Interviewer: The target is the UPF0122 protein UU142 from Ureaplasma: MLNKNKRWYLIALYDIYQGLLTTKQCEYFNLHYFKDLSFSEIAELKEISKSAISDCLNKVCDQLLKYEQALLIYEKNKKRNDLYTLINDSELVKKLKDI

The starting nanobody is: EVQLVESGGGLVQPGGSLTLSCAASGSTRTFIAMAWYRQAPGKKRELVAEIDVGGMTDYMDSVKGRFTISRDNAKNSVYLQMNSLRAEDTAVYYCAAVRINGDDEFETHWGQGTLVTVSS

Structure prediction before any mutation:
């Protein structure tokens, strides 16, 4: 199901990789994805064009996908979390998730 | 402009194997997913297999265990290994590549299709 969970996947990648983005990129991502502002609302607030917001967020999406393609942190975390369900020691699991 | 070029289709006997290939060109953007669809005459186009940027796969039920999708990021390519082919697998197979834009709009790009015929 190509479209169903892609927004949540993008947000999950952002949570992992946002430290590799510029402050401006993070600000626009937060306004759109977490504050639910439309591109028009962001454009008005920041006094820039809608196309500038669109270009910035398209670049952010591409960068997040490239980081995951190269580093696989999300995928490896998912595999580890599946394995954690086999461990009967909740304090150990908490410590493992913090690494 | 994104261009997808499929290859590897042909005529094969039941029980045989084929490998489909699809190469994407014309874009530096990363696709969130690549997929294979198929369309038999008089039928709707249906999703056969998909693979996301992290390598996670999903398959239609009738091909599980027989087909394998894979992705080569360096070549910007996707492959479909089809084993134990059956007459009902006869269709035109289409490569698809999906981008997500920053406004949550999906853009799906399609190849021209490659014909797979499974016949005695």

Designer: Every structure here, and every gain, loss or tie, is computed rather than measured.

Interviewer: The first round is V53K, numbering sequentially along each chain. In the binder's CDR2, Val53 rests against the target's Tyr9, Leu65 and Gln69. True or false: the variant and the start are predicted to bind about equally?

Designer: False. Predicted binding is far worse, with no reliable placement on the target. Lysine probably brings too much length and charge to a largely hydrophobic patch. Val53 stays.

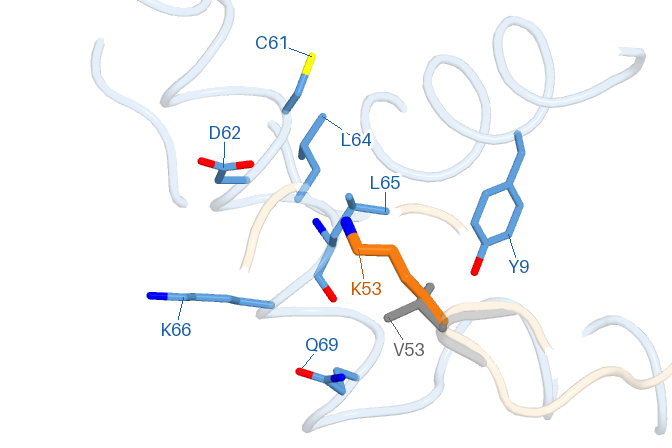
V53K overlaid on the earlier pose, with the old side chain gray, the new one orange, and target residues including Tyr9, Leu65 and Gln69 blue. Here and below, any dashes link polar atoms that lie close in one sampled model; the description keeps to bonds found in a majority of the models.

Interviewer: D104G changes CDR3, where Asp104 forms a salt bridge with the target's Arg7 and both touches and hydrogen-bonds to its Tyr33. Is predicted binding increased, decreased or unchanged?

Designer: Increased, making this the best design so far. Gly104 only grazes the target's His32, Tyr33 and Phe39. Elsewhere, the binder's Asp52, Val53 and Ile100 gain contacts with the target's Tyr9, Glu68 and Cys61 respectively, while others go, including a hydrogen bond from framework Asn73 to the target's Gln69. Glycine may let the loop settle in a way that outweighs the lost salt bridge.

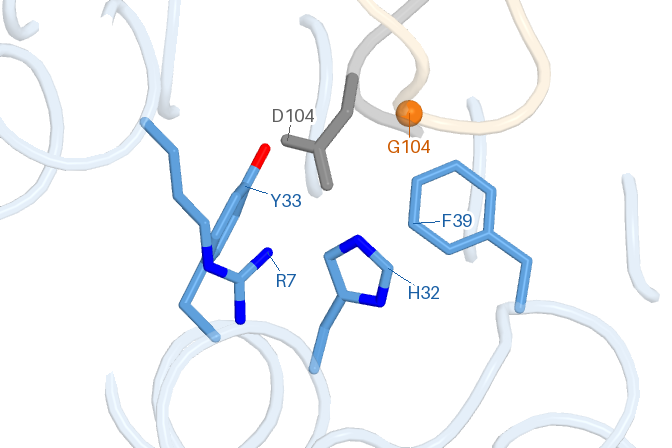
D104G with target residues Arg7, His32, Tyr33 and Phe39.

Interviewer: In CDR1, Ala33 lies against the target's Lys6. Is A33S likely to hurt the interaction?

Designer: No, it is predicted to help, and it is carried forward. Ser33 hardly reaches that lysine, but the binder's Arg29 gains contact with the target's Asn58, and its Asn73 recovers the hydrogen bond to the target's Gln69. The benefit may come indirectly, through a small adjustment in how the binder sits.

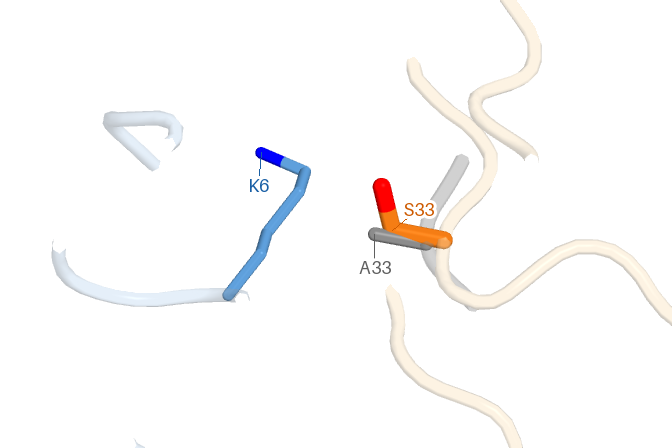
A33S with the target's Lys6.

Interviewer: Next is G54E+N101P. Gly54 in CDR2 brushes the target's Tyr9, Leu72 and Glu75, while Asn101 in CDR3 hydrogen-bonds through its backbone to the target's Asn58. Would the pair hurt the binder's grip?

Designer: Yes, the modelled grip is far weaker, with no dependable bound arrangement, so both are dropped. Glutamate could crowd a tight spot near an acidic residue, and proline restricts the backbone and removes its amide hydrogen. Either or both could be responsible.

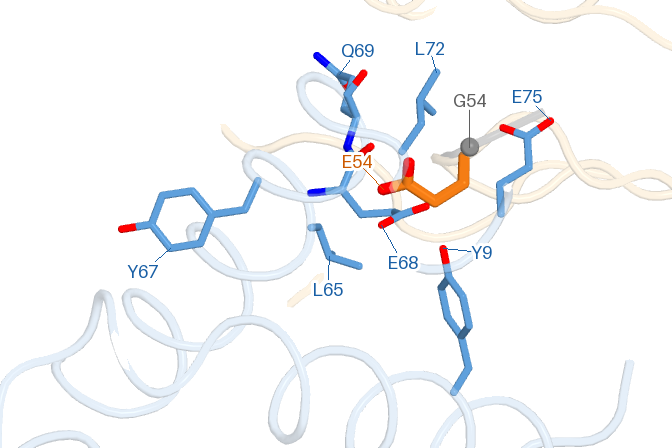
G54E overlaid on the earlier pose, with target residues including Tyr9, Leu72 and Glu75.

Interviewer: Glu50 in CDR2 touches the target's Met1, hydrogen-bonds to that residue's backbone and forms a salt bridge with the target's Lys6. After E50Y, does the binder attach better?

Designer: No, it is predicted to attach far less well, and its position becomes uncertain. Tyrosine is bulkier and cannot replace the charge pairing, which probably matters here. Glu50 is kept.

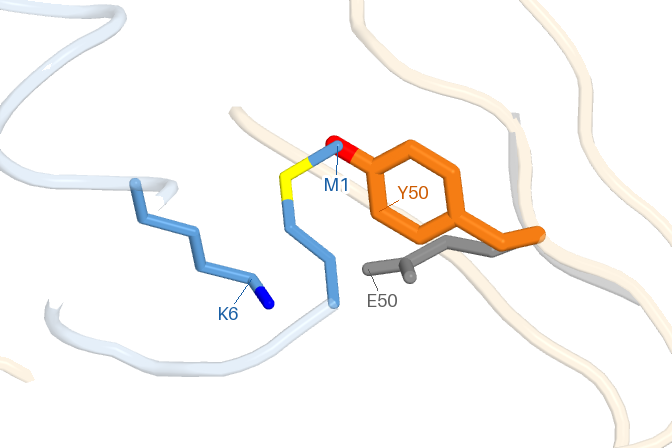
E50Y overlaid on the earlier pose, with target residues Met1 and Lys6.

Interviewer: Val98 in CDR3 also leans on the target's Lys6. True or false: V98Q and the best design so far are expected to bind about equally?

Designer: False. The variant is expected to bind worse, so valine stays. Gln98 keeps the contact and adds a hydrogen bond to that lysine, but the binder loses packing against the target's Met1 and Asn3 and the hydrogen bond to its Gln69. The new polar contact apparently fails to repay the disturbance.

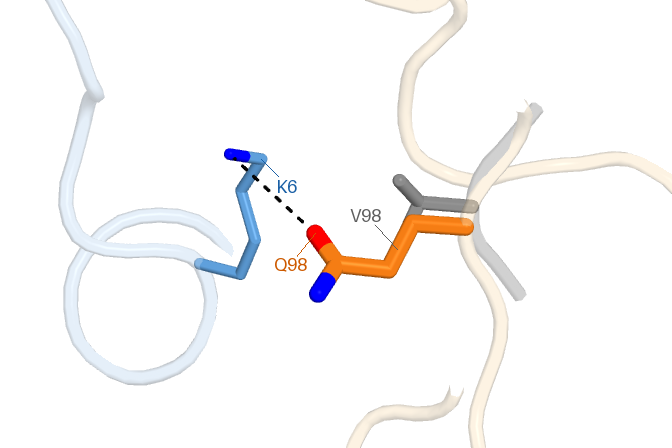
V98Q with the target's Lys6.

Interviewer: Phe106 in CDR3 lies across the target's Asn3, Lys6 and Arg7. How would you classify the effect of F106T on binding?

Designer: As a predicted decrease, so Phe106 remains. Of those three target residues, Thr106 reaches only Lys6. A small side chain probably cannot cover this stretch of helix as the broad aromatic ring does.

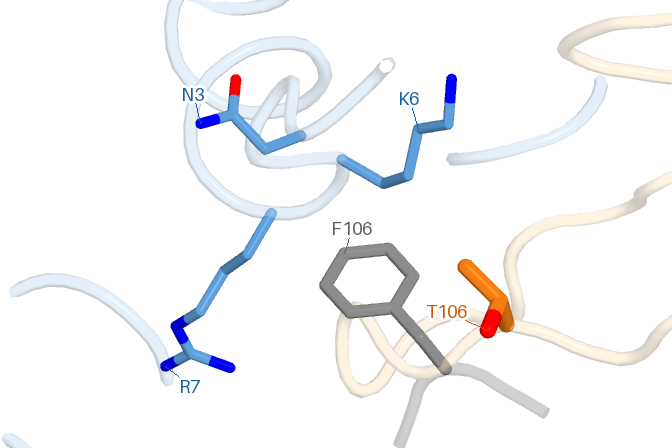
F106T with target residues Asn3, Lys6 and Arg7.

Interviewer: Asp103 in CDR3 currently forms a salt bridge with the target's Lys50. Is D103K likely to harm the interaction?

Designer: Yes, predicted binding is weaker, and the substitution is set aside. The salt bridge disappears, Lys103 only skims the target's Phe39, and the binder shifts position. Repulsion between the two lysines is a plausible contributor, though losing the attraction may be enough.

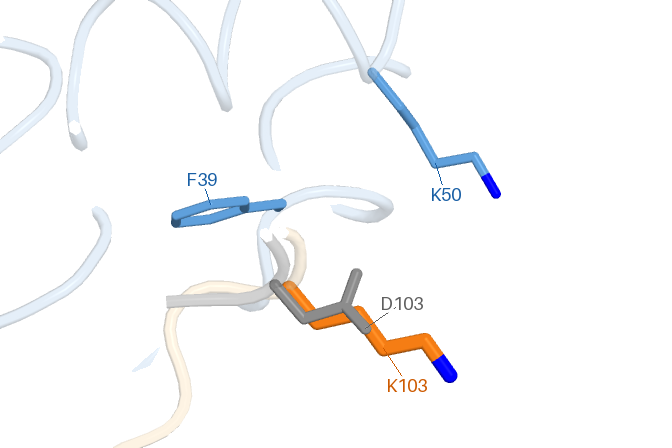
D103K with target residues Phe39 and Lys50.

Interviewer: T30D+S33G changes two CDR1 residues. Thr30 hydrogen-bonds to the target's Asp62 through both backbone and side chain, and touches its Leu65. Ser33 just reaches the target's Lys6. Would this loosen the grip?

Designer: Yes, severely in the prediction, which yields no trustworthy complex. Aspartate may be repelled by the target's Asp62, and glycine may make the loop too flexible. This round cannot separate the two, and neither is kept.

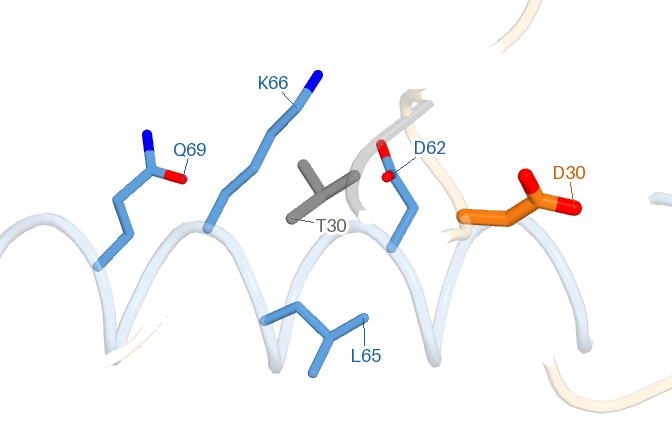
T30D overlaid on the earlier pose, with target residues Asp62, Leu65, Lys66 and Gln69.

Interviewer: D103W returns to the binder's Asp103, the salt-bridge partner of the target's Lys50. Does the binder attach better afterward?

Designer: No, computed binding is far worse, and the binder cannot be placed with confidence. Tryptophan removes the negative charge and adds a large ring that may not fit. Aspartate stays.

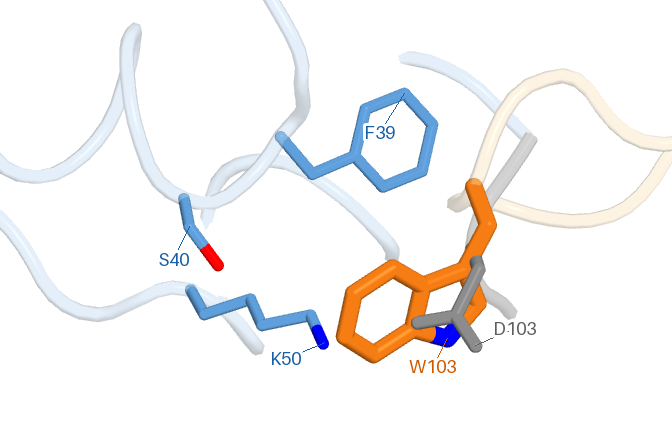
D103W overlaid on the earlier pose, with target residues Phe39, Ser40 and Lys50.

Interviewer: D103L replaces that same salt-bridging aspartate with leucine. True or false: predicted binding is about equal to that of the best design so far?

Designer: False. It is predicted to be far worse, again without a reliable placement. Leucine is much closer to aspartate in size, so bulk alone is an unlikely explanation. All three replacements give up the pairing with the target's Lys50, which suggests that the charge matters. The binder keeps Asp103.

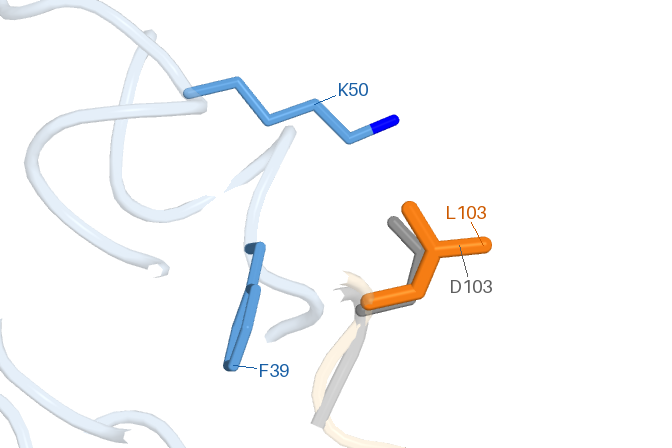
D103L with target residues Phe39 and Lys50.

Interviewer: T30V changes only the binder's Thr30, which hydrogen-bonds to the target's Asp62 and touches its Leu65. Does binding increase, decrease or stay unchanged?

Designer: It is essentially unchanged in the prediction, so threonine stays. Val30 loses the hydrogen bonds but sits against the target's Leu65 and Lys66. Valine has a similar shape to threonine, and its packing may make up for the missing bonds.

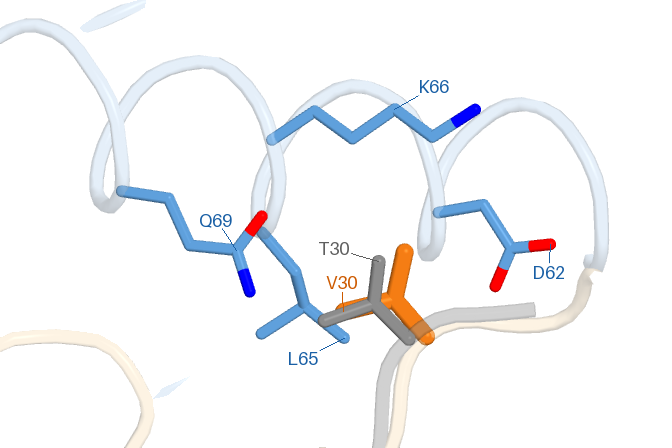
T30V with target residues Asp62, Leu65, Lys66 and Gln69.

Interviewer: Met56 in CDR2 contacts the target's Glu75, and the backbone of Gly102 in CDR3 hydrogen-bonds to the target's Ser54. Is M56G+G102N likely to hurt?

Designer: No, the pair is predicted to help, giving the new best design so far. Gly56 has only faint contact with the target's Glu75 and Lys78, while Asn102 keeps the backbone bond. The binder's Asp52 now lies near the like-charged target Glu75, and its Asn73 loses the hydrogen bond to the target's Gln69. These contacts do not explain the gain, and neither substitution can take the credit alone.

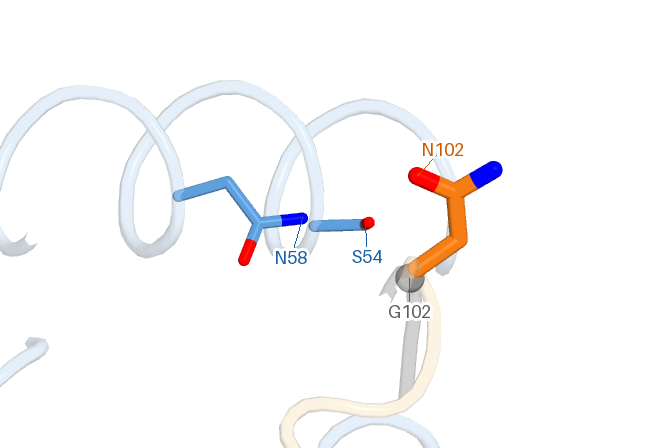
G102N with target residues Ser54 and Asn58.

Interviewer: Ile32 in CDR1 nestles among the target's Lys6, Tyr9 and Leu65. Would I32F hurt the binder's grip?

Designer: Yes, it weakens modelled binding, so Ile32 is retained. Phe32 keeps those contacts and also reaches the target's Leu10. Nearby, the target's Asp62 trades its hydrogen bonds with the binder's Thr30 for a salt bridge with the binder's Arg29, and framework Asn73 loses touch with the target's Gln69. The larger ring may push its surroundings into a poorer fit.

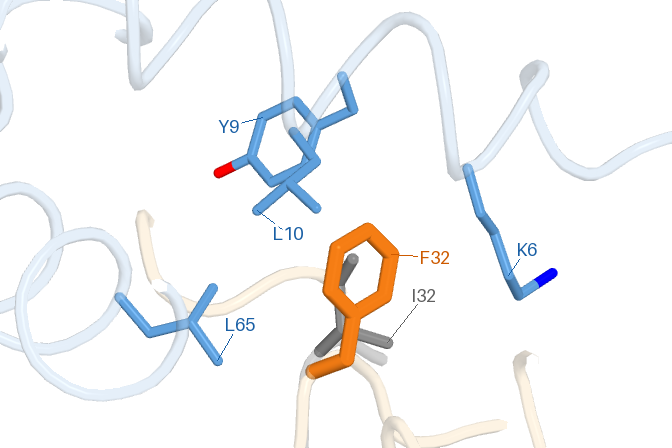
I32F with target residues Lys6, Tyr9, Leu10 and Leu65.

Interviewer: Asp52 in CDR2 rests on the target's Tyr9, close to the negative charge of its Glu75. After D52L, does the binder attach better?

Designer: No, it is expected to attach less well, and Asp52 stays. Leu52 keeps the tyrosine contact and removes the like-charge pairing, while the binder's Gly56 gains a backbone hydrogen bond to the target's Glu75. The target's Asp62 changes partners as in the previous round. That may signal a less favorable seating, but the contacts give no clear explanation.

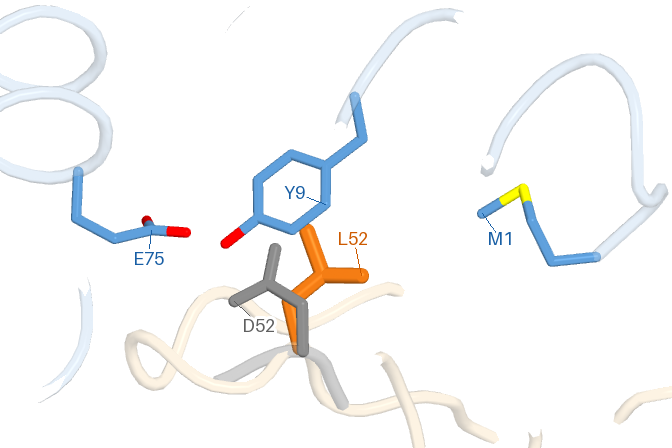
D52L with target residues Met1, Tyr9 and Glu75.

Interviewer: Asn102 in CDR3 makes a backbone hydrogen bond to the target's Ser54. True or false: N102Y leaves predicted binding about the same?

Designer: True, the predictions are about level, and Asn102 is kept. Tyr102 preserves the bond and adds packing against the target's Ser51 and Ser54. Glycine, asparagine and tyrosine all make this backbone contact, which may be why the position tolerates such different sizes.

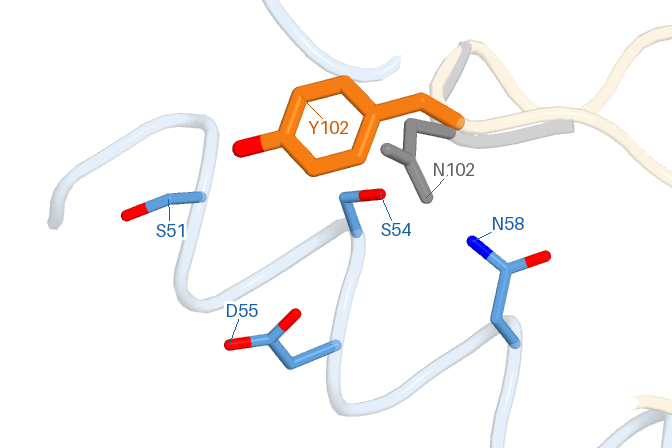
N102Y with target residues Ser51, Ser54, Asp55 and Asn58.

Interviewer: Consider T30R+G104T. The binder's Thr30 hydrogen-bonds to the target's Asp62 and touches its Leu65, while Gly104 in CDR3 grazes the target's His32, Tyr33 and Phe39. Is binding increased, decreased or unchanged?

Designer: Greatly decreased in the prediction, with no convincing bound structure, so both are discarded. Arginine may be too long for a site that accepts threonine and valine, or threonine at 104 may deny the loop a shape that glycine allows. Their separate effects are unknown.

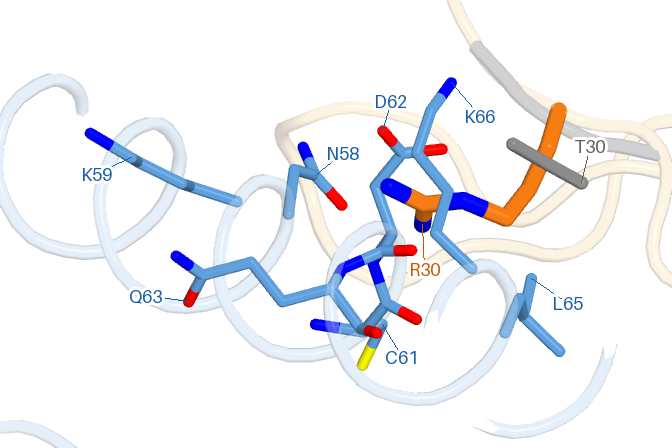
T30R overlaid on the earlier pose, with target residues including Asp62, Leu65 and Lys66.

Interviewer: Which design ranks best overall?

Designer: The one carrying A33S+M56G+G102N+D104G. It is predicted to bind far better than the start, and its interface is modelled with confidence. Its sequence is: EVQLVESGGGLVQPGGSLTLSCAASGSTRTFISMAWYRQAPGKKRELVAEIDVGGGTDYMDSVKGRFTISRDNAKNSVYLQMNSLRAEDTAVYYCAAVRINNDGEFETHWGQGTLVTVSS

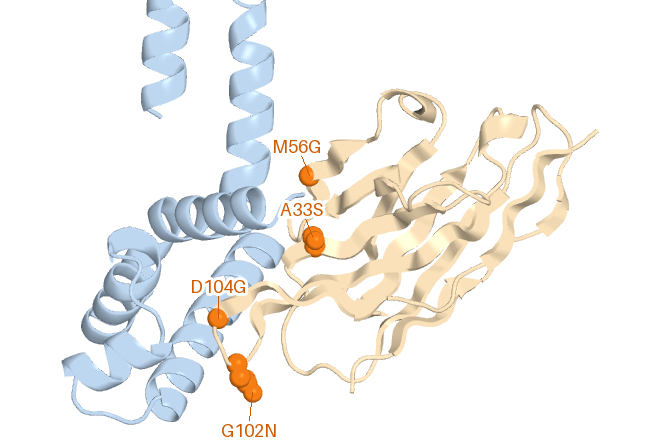
The whole final complex, with the target pale blue, the binder pale orange and the side chains that differ from the start as orange spheres.

Interviewer: What does this target want from a binder?

Designer: The predictions favor compact, branched hydrophobic residues, the binder's Ile32 and Val53, against the helical patch formed by the target's Tyr9 and Leu65. Around the target's Lys6, they favor an acid at binder position 50, valine at 98 and an aromatic ring at 106. They also favor a second acid, Asp103 in CDR3, paired with the target's Lys50.

In the binder's loops, glycine is preferred to aspartate at 104, and serine to alanine at 33. Gly56 and Asn102 are supported only as a pair. Binder position 30 accepts threonine or valine, and 102 has room for a ring, with the backbones of 101 and 102 bonding to the target's Asn58 and Ser54.

The predictions argue against giving up either salt bridge, placing lysine at binder position 53, enlarging 32, shrinking 106, or swapping Asp52 for leucine. They also caution against judging a substitution by one added contact, since the binder's Gln98 and Phe32 each gain a local interaction while modelled binding falls.